# Antibody substitutions against nitrogen regulatory protein P-II

The target was nitrogen regulatory protein P-II from Planctomycetota.

Target sequence: MKQVVAIIKPYLAEKVLDGLKRAPLEAIHVREVKGYGRQKSYLDQYGENEYSMAFLPKVEIVLWVDDLRVDEIVRKIVEVARTGRMGDGKIFVTSVDSFATIMEMGEQES

Starting Fv, with heavy (HC) and light (LC) chains each numbered sequentially: VH: EVQLVQSGAEVKKPGSSVKVSCKASGYDFEYYAIHWVRQAPGQGLEWIGYITQLRRTTKYAQKFQGRVTLTSDKSTSTAYMELSSLRSEDTAVYYCARNLDFTGALGVWGQGTTVTVSS VL: DIQMTQSPSSLSASVGDRVTITCRASEHISDELSWYQQKPGKVPKLLIYNTDELEEGVPSRFSGSGSGTDFTLTISSLQPEDVATYYCQHYEDDLLTFGQGTRLEIK

Here is the predicted structure of the unmutated complex.
């Protein structure tokens, strides 16, 4: 089981999610975030009201899937979300030590 | 057209190793895993393992753990299966196969490579 | 490990018959199950994936169904060219396992 976290441009989120709609995900979560990357030293040049304007809106997609499908999911996300311009985002893949559905946890009591 | 073309038949002695190649064409090699499946004479299909291409993740069936190594070369779009410490019961046709989009269903198969292990 | 058990191991049927082959998982699985046809001397051919989705180019007389532990391949009207061995395979959670196969013959 792997967790995939993709932080992408908001206007591409629907297209990315559409490309994943047939993927056998254990779960998928989407939230709106604001991002600030390696340009932190650039932010030191803004005035006090401009600091929050340096953060850009992003969509964070978090999903869980088995190892077999991770590469295909990553490739699909990158294919849709990559524009070649600054702010295309980040993608992370992490291992999940254990995963369970809360309702099913009570069913294994003997 | 998506194709998987395998290396030729091999005759091996017990205790040796074999390395079978699987050259992929007609698709983006990094999108899909390559699976390996074998079939002993008169027997059913047996899954050996897979390798993914972007992250190079490998999974092996328990039976083959410790004896099989799956690798690939992105520059030539070729996957490899190496099986060591060969025994006569490893005599089989070895297939490579590619999964369909978002499934472990094996939609494209290589032609098979016959490996014969005999004294 | 999940075990896949096919029933029957072999069967004979007449042309035009409705044929049903079953596959039972040793534990509850998702709909991540495929069916394969293998004719003598040929490579396996995917028929059905995700329990009930027909692969391109496969005749519509083939269908799949099931859930949980019990899955079924159905041939609505058996044809002479359907003589083969049929395999199920699950692929949930990186555990890929074939059933032992069902040999289908014409009477």
């Amino acid at each position: 089981m792997k967790q995939v976290v993709a932080i992408i441009k908001p206007y591409l989120a629907e297209k990315v999610l559409d490309g994943l709609k047939r993927a056998p995900l254990e779960a998928i979560h989407v939230r709106e975030v604001k991002g600030y990357g390696r340009q932190k030293s650039y932010l030191d040049q803004y005035g006090e009201n401009e600091y929050s304007m340096a953060f850009l809106p992003k969509v964070e997609i978090v999903l869980w899937v088995d190892d077999l499908r991770v590469d295909e999911i990553v490739r699909k996300i990158v294919e849709v979300a990559r524009t070649g311009r600054m702010g295309d985002g980040k993608i992370f893949v992490t291992s999940v030590d254990s995963f369970a559905t809360i309702m099913e946890m009570g069913e294994q009591e003997s | 057209e998506v194709q998987l073309v395998q290396s030729g038949a091999e005759v091996k002695k017990p205790g040796s190793s074999v390395k079978v190649s699987c050259k992929a064409s007609g698709y983006d090699f990094e999108y899909y895993a390559i699976h390996w499946v074998r079939q002993a004479p008169g027997q059913g299909l047996e899954w050996i393992g897979y390798i993914t291409q972007l992250r190079r993740t490998t999974k092996y069936a328990q039976k083959f753990q410790g004896r099989v190594t799956l690798t690939s070369d992105k520059s030539t779009s070729t996957a490899y299966m190496e099986l060591s410490s060969l025994r006569s019961e490893d005599t089989a046709v070895y297939y490579c196969a590619r999964n369909l989009d978002f499934t472990g269903a094996l939609g494209v198969w290589g032609q098979g490579t016959t490996v014969t292990v005999s004294s | 490990d999940i075990q896949m058990t096919q029933s029957p191991s072999s069967l004979s049927a007449s042309v035009g018959d409705r044929v049903t082959i079953t596959c039972r998982a040793s534990e509850h699985i998702s709909d991540e199950l495929s069916w394969y046809q293998q004719k003598p001397g040929k490579v396996p051919k995917l028929l059905i994936y995700n329990t009930d989705e027909l692969e391109e180019g496969v005749p519509s007389r083939f269908s799949g169904s099931g859930s949980g532990t019990d899955f079924t391949l159905t041939i609505s009207s058996l044809q002479p060219e359907d003589v083969a061995t049929y395999y199920c395979q699950h692929y949930e959670d990186d555990l890929l396992t074939f059933g032992q196969g069902t040999r289908l013959e014409i009477k």

Nothing was measured in the lab: all structures were predicted, and each effect was judged from a computed score of the interface.

## HC H35V and LC D94I

Combining HC H35V with LC D94I was predicted to destabilize the complex. HC H35 had rested against target L68, while LC D94, in CDR-L3, hydrogen-bonded to the backbone of target D67 and L68. Isoleucine has no polar side chain to offer that backbone, but with no reliable pose for this candidate, neither substitution could be singled out.

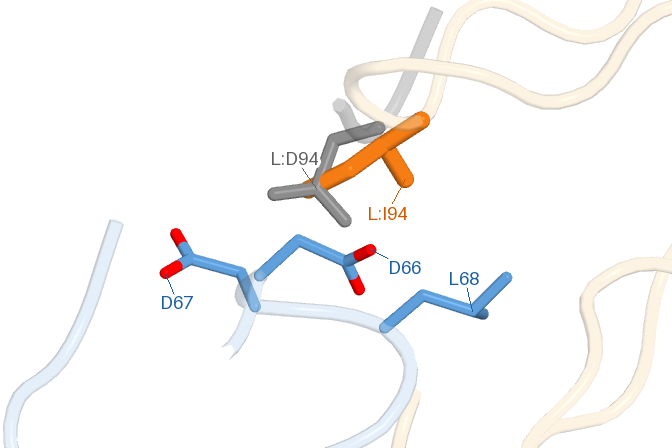
LC D94I beside target D66, D67 and L68, with the old side chain gray, the new one orange and target residues blue. In every panel, a dashed line is a polar contact in that particular model; only those that persist from model to model count as bonds in the text.

## HC Y31H

HC Y31H, in CDR-H1, gave a predicted loss. The tyrosine had lain against target R75 and hydrogen-bonded to target E79. The shorter histidine may have been unable to do both, though the model could not place this antibody with confidence.

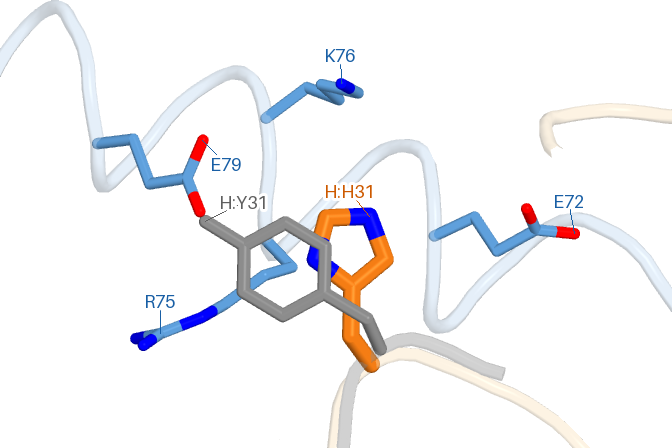
HC Y31H near target E72, R75, K76 and E79.

## HC K59R/G104K

Predicted affinity was lower with HC K59R/G104K. HC K59 had formed a salt bridge with target D67, and HC G104 had only brushed target L68 and R69. Arginine preserves the charge at HC 59, whereas lysine at HC 104 adds bulk and positive charge near a target arginine. That was a plausible problem, but no dependable pose emerged to support it.

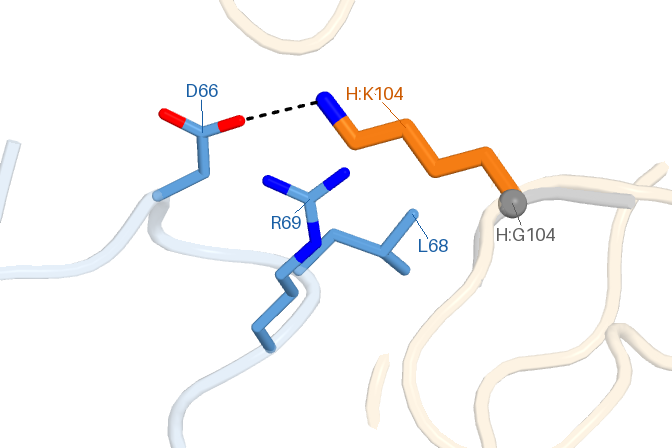
HC G104K near target D66, L68 and R69.

## HC L54S/T103E

HC L54S/T103E left the score essentially unchanged. HC L54, in CDR-H2, had packed against target D71, V74 and R75, whereas serine only grazed D71. HC E103 stayed as peripheral as the threonine. HC Y50 lost a hydrogen bond and HC T52 its hold on target D71, while LC D94 gained packing on target L68. The contacts did not explain why so much loss cost so little, and the starting design remained the current lead.

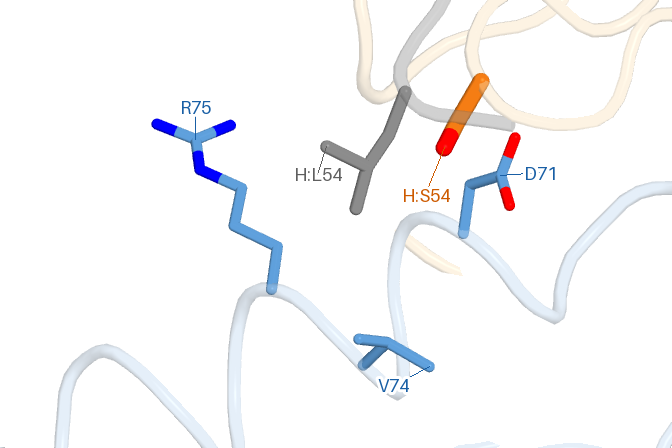
HC L54S beside target D71, V74 and R75.

## HC A33T

The HC A33T candidate was inferior by the score. This CDR-H1 alanine had sat just within reach of target L68, so a branched threonine may have crowded the site. The resulting pose was too uncertain to tell.

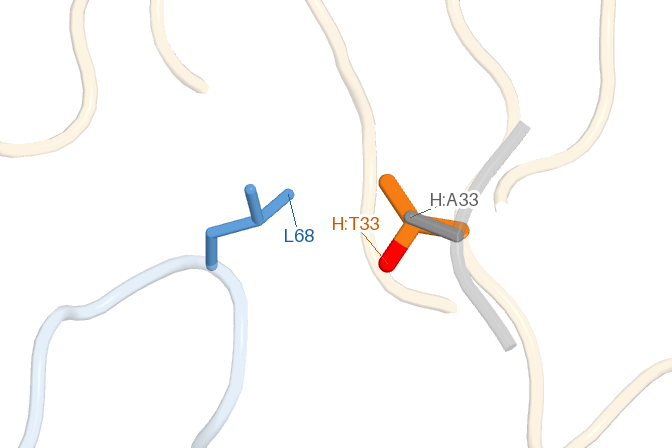
HC A33T next to target L68.

## HC T52A and LC D94N

Pairing HC T52A with LC D94N brought a predicted loss. Alanine removed the hydroxyl with which HC T52 had bonded to target D71, while asparagine removed a negative charge beside target D66 and D67. Without a trustworthy pose, their effects could not be separated.

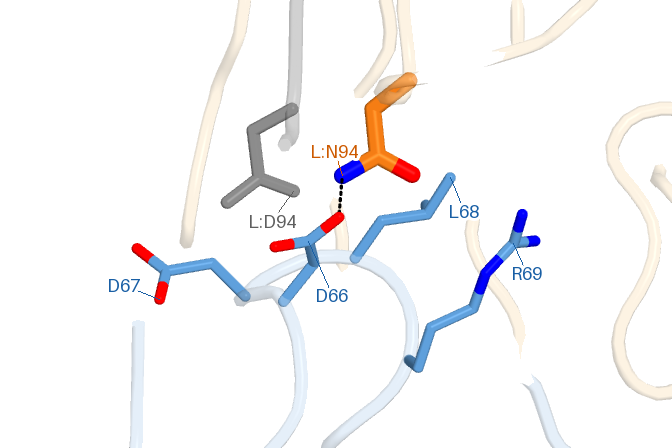
LC D94N near target D66, D67, L68 and R69.

## HC G104D and LC Y49Q

HC G104D with LC Y49Q was predicted to destabilize the complex. Both original residues had made only glancing contacts, the glycine with target L68 and R69, the framework tyrosine with target R22. No convincing pose was found. Both charges had now fared poorly at HC 104, suggesting limited room, although each came with a second substitution.

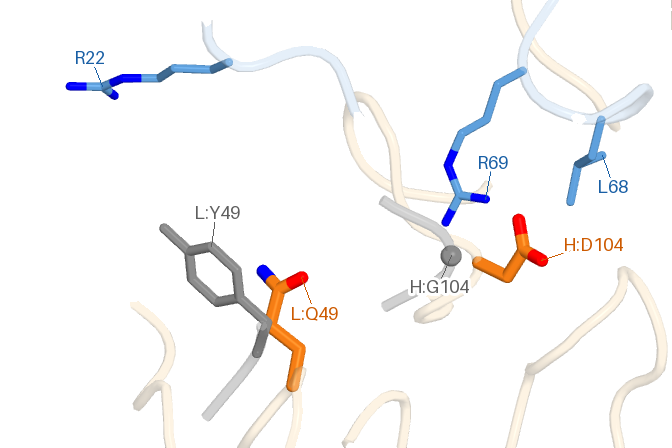
HC G104D and LC Y49Q with target R22, L68 and R69.

## HC F102S

HC F102S lowered predicted affinity, and the model no longer settled on a pose. This CDR-H3 phenylalanine had packed against the target's R22–P24 loop and helical E72 and I73, with backbone hydrogen bonds to target R69 and E72. Serine was probably too small and polar to fill that space.

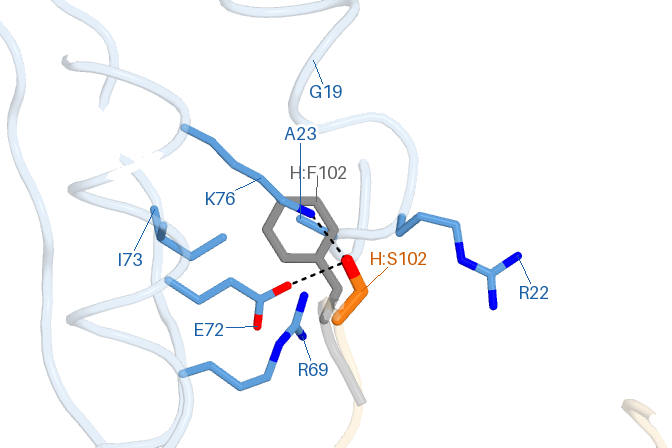
HC F102S among target G19, R22, A23, R69, E72, I73 and K76.

## HC R55S

HC R55S produced a large predicted gain and became the current lead. The CDR-H2 arginine had packed against target V70, D71 and V93, but brought its positive charge close to target K2. Serine kept the backbone hydrogen bond to target D71 and added one from its side chain.

The neighbours adjusted too. HC T52 let go of target D71, while HC Y31 gained packing on target D71 and V74 and a backbone-to-backbone bond with target E72. Removing a bulky, repelled side chain probably let the loops sit better on the helix.

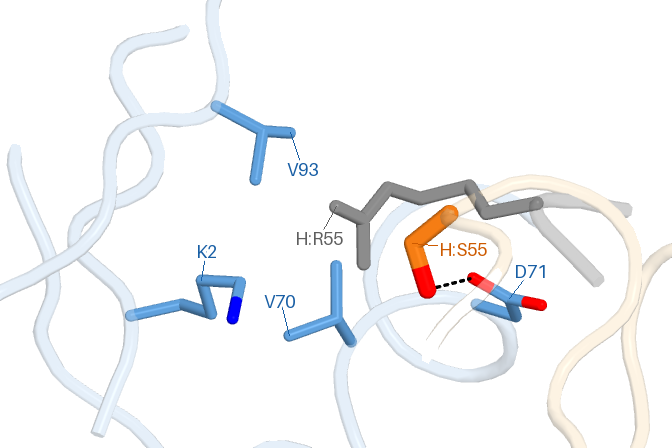
HC R55S with target K2, V70, D71 and V93.

## HC Q53P

With HC Q53P, predicted affinity stayed about level, and the current lead was kept. Proline lacks an amide hydrogen, and the backbone bond from HC 53 to target D71 disappeared. LC D94 also lost packing on target L68, but a new hydrogen bond from HC T57 to target K2 may have compensated.

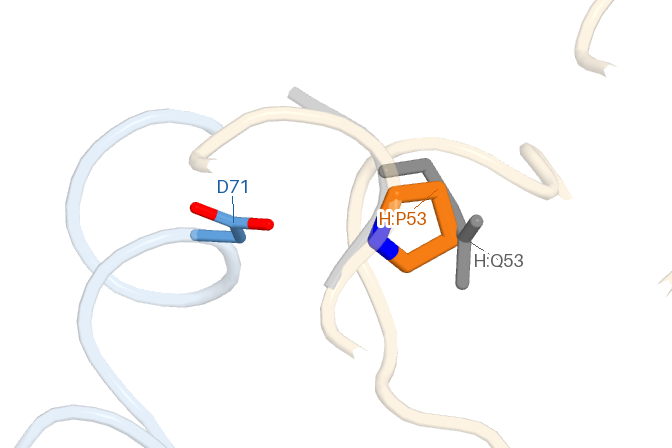
HC Q53P beside target D71.

## HC L54F/D101E

HC L54F/D101E was superior by the score and became the current lead. Phenylalanine reproduced the leucine's contacts with target D71 and V74. In CDR-H3, HC D101 had formed a salt bridge with target R75 but sat close to the like-charged target E72. The longer glutamate bridged both R75 and K76 without that close approach. This made it the likelier contributor, though it was not tested alone.

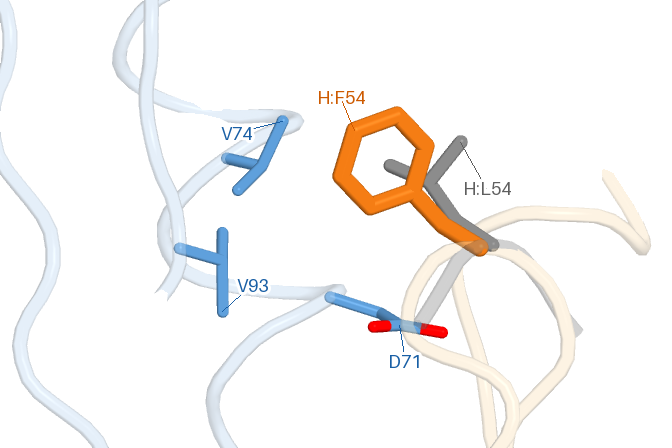
HC L54F near target D71, V74 and V93.

## HC F54L and LC D94N

HC F54L with LC D94N made no appreciable difference to the score and was not carried forward. Leucine again matched phenylalanine's contacts, and HC T52 picked up packing on target L68. LC N94 avoided the repulsion from target D66 and D67, but lost its bonds to the target backbone and its packing on L68. These effects may have cancelled.

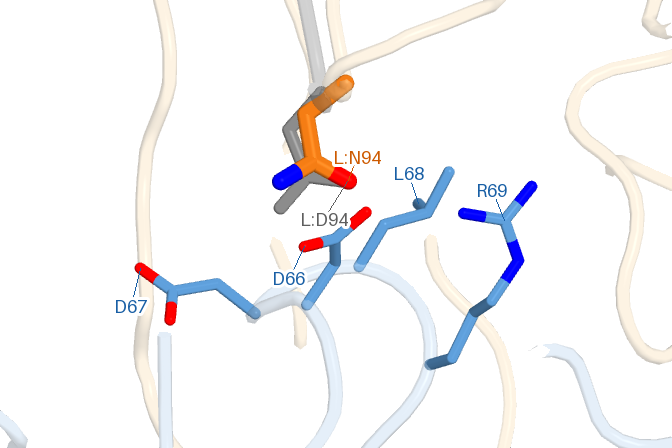
LC D94N alongside target D66, D67, L68 and R69.

## HC E30K/F102V

A predicted loss followed HC E30K/F102V. HC 30 only skimmed target D71 with either charge. Valine at HC 102 retained backbone hydrogen bonding but packed against target P24 alone, giving up R22, A23, E72, I73 and K76. As with serine, lost bulk seemed the likely cause, despite small gains at HC T57 and K59.

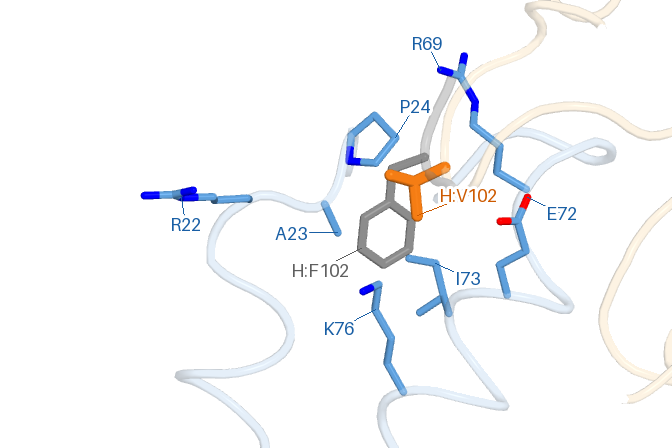
HC F102V among target R22, A23, P24, R69, E72, I73 and K76.

## HC E101W

HC E101W was inferior to the current lead by the score. Tryptophan lay against target E72, R75 and K76, but both salt bridges were gone, and HC F102 lost its packing on K76. This basic patch apparently favored a complementary charge over a large ring.

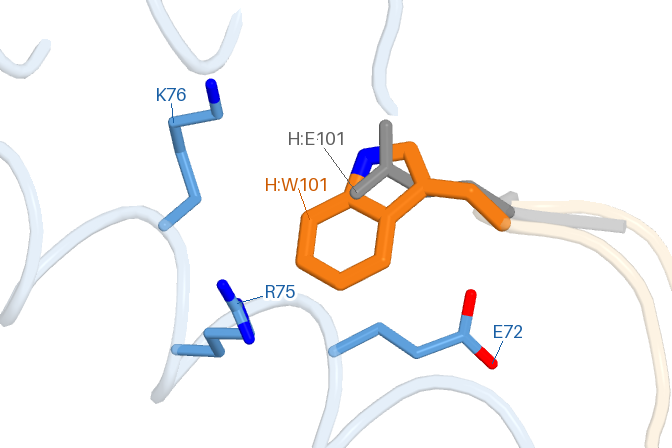
HC E101W against target E72, R75 and K76.

## LC D93N/D94N

LC D93N/D94N was predicted to stabilize the complex and became the current lead. Both aspartates had sat near target D66, and LC D94 near target D67 as well. The amides removed those repulsions, and this time LC N94 kept the hydrogen bonds to the backbone of target D67 and L68. HC K59 gained packing on target D67, HC N99 on target L68, and HC F102 a backbone bond to target R69. Losing charge while keeping polarity probably helped, but the credit belonged to the pair.

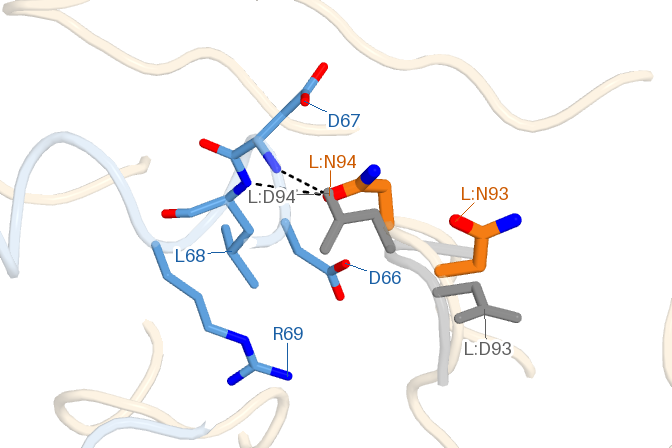
LC D93N/D94N beside target D66, D67, L68 and R69.

## HC F102W/T103F

The score hardly moved with HC F102W/T103F, so the current lead stood. Tryptophan kept the backbone bonds and reached target L20 and R22, while the previously marginal HC 103 now packed against target R22 and P24. LC E53 gained a salt bridge to target R22. However, HC Y31, S55 and E101 lost packing on target V74, V70 and E72, respectively, so contact with the loop seemed to come at the helix's expense.

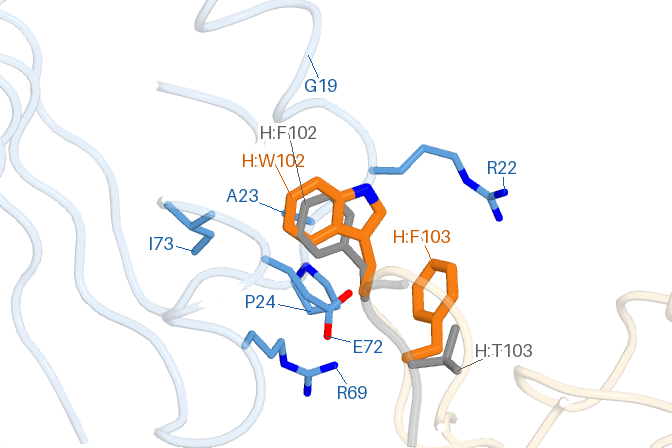
HC F102W/T103F with target G19, R22, A23, P24, R69, E72 and I73.

## HC E30H and LC N94Y

HC E30H with LC N94Y was predicted to lower affinity. HC 30 remained marginal, but LC Y94 packed only against target D66 and lost the bonds to the target backbone. LC Y91 also lost its hydrogen bond to target D66, and both it and HC N99 came off target L68. The bulky tyrosine was the likelier cause, although it was not isolated.

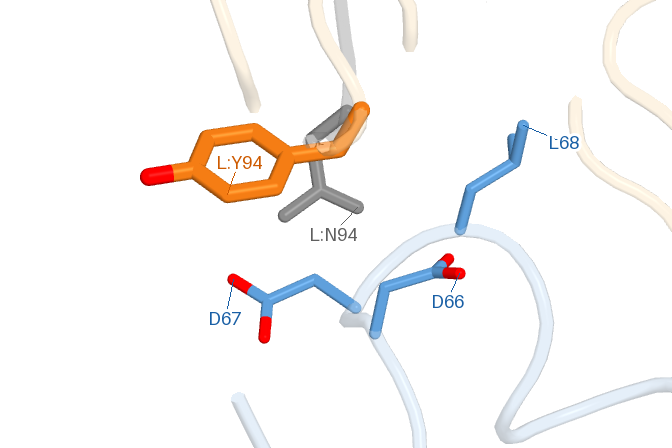
LC N94Y near target D66, D67 and L68.

## The final design

The best design carried HC L54F/R55S/D101E and LC D93N/D94N. It showed a large predicted gain over the start, with a confidently modelled interface.

Final sequences: VH: EVQLVQSGAEVKKPGSSVKVSCKASGYDFEYYAIHWVRQAPGQGLEWIGYITQFSRTTKYAQKFQGRVTLTSDKSTSTAYMELSSLRSEDTAVYYCARNLEFTGALGVWGQGTTVTVSS VL: DIQMTQSPSSLSASVGDRVTITCRASEHISDELSWYQQKPGKVPKLLIYNTDELEEGVPSRFSGSGSGTDFTLTISSLQPEDVATYYCQHYENNLLTFGQGTRLEIK

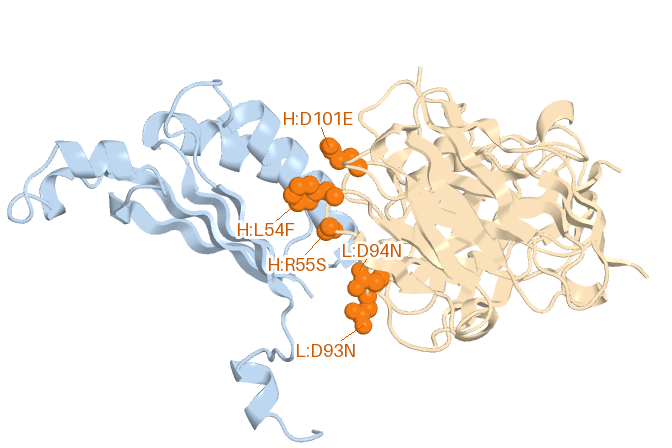
The final complex, with the target pale blue, the antibody pale orange and side chains that differ from the start as orange spheres.

## What this target wants

The predictions favored a binder that followed the target's D67–K76 helix and filled the space beside its R22–P24 loop. That space suited a large aromatic at HC 102, either phenylalanine or tryptophan. Target D71 took backbone hydrogen bonds from HC 53–55, with a small polar serine preferred at HC 55, while HC 54 tolerated varied side chains. Tyrosine suited HC 31 along the helix, and glutamate at HC 101 matched target R75 and K76.

At the helix's start, target L68 was enclosed by HC H35, Y50 and N99 and LC Y91, flanked by salt bridges from HC K59 to target D67 and LC E32 to target R69. Neutral amides at LC 93 and 94 were favored together beside target D66 and D67.

The predictions argued against positive charge near target K2, paired acids facing target D66 and D67, a small residue at HC 102, and extra bulk at HC 33. More tentatively, they also discouraged replacing HC G104 or putting a large or nonpolar side chain at LC 94.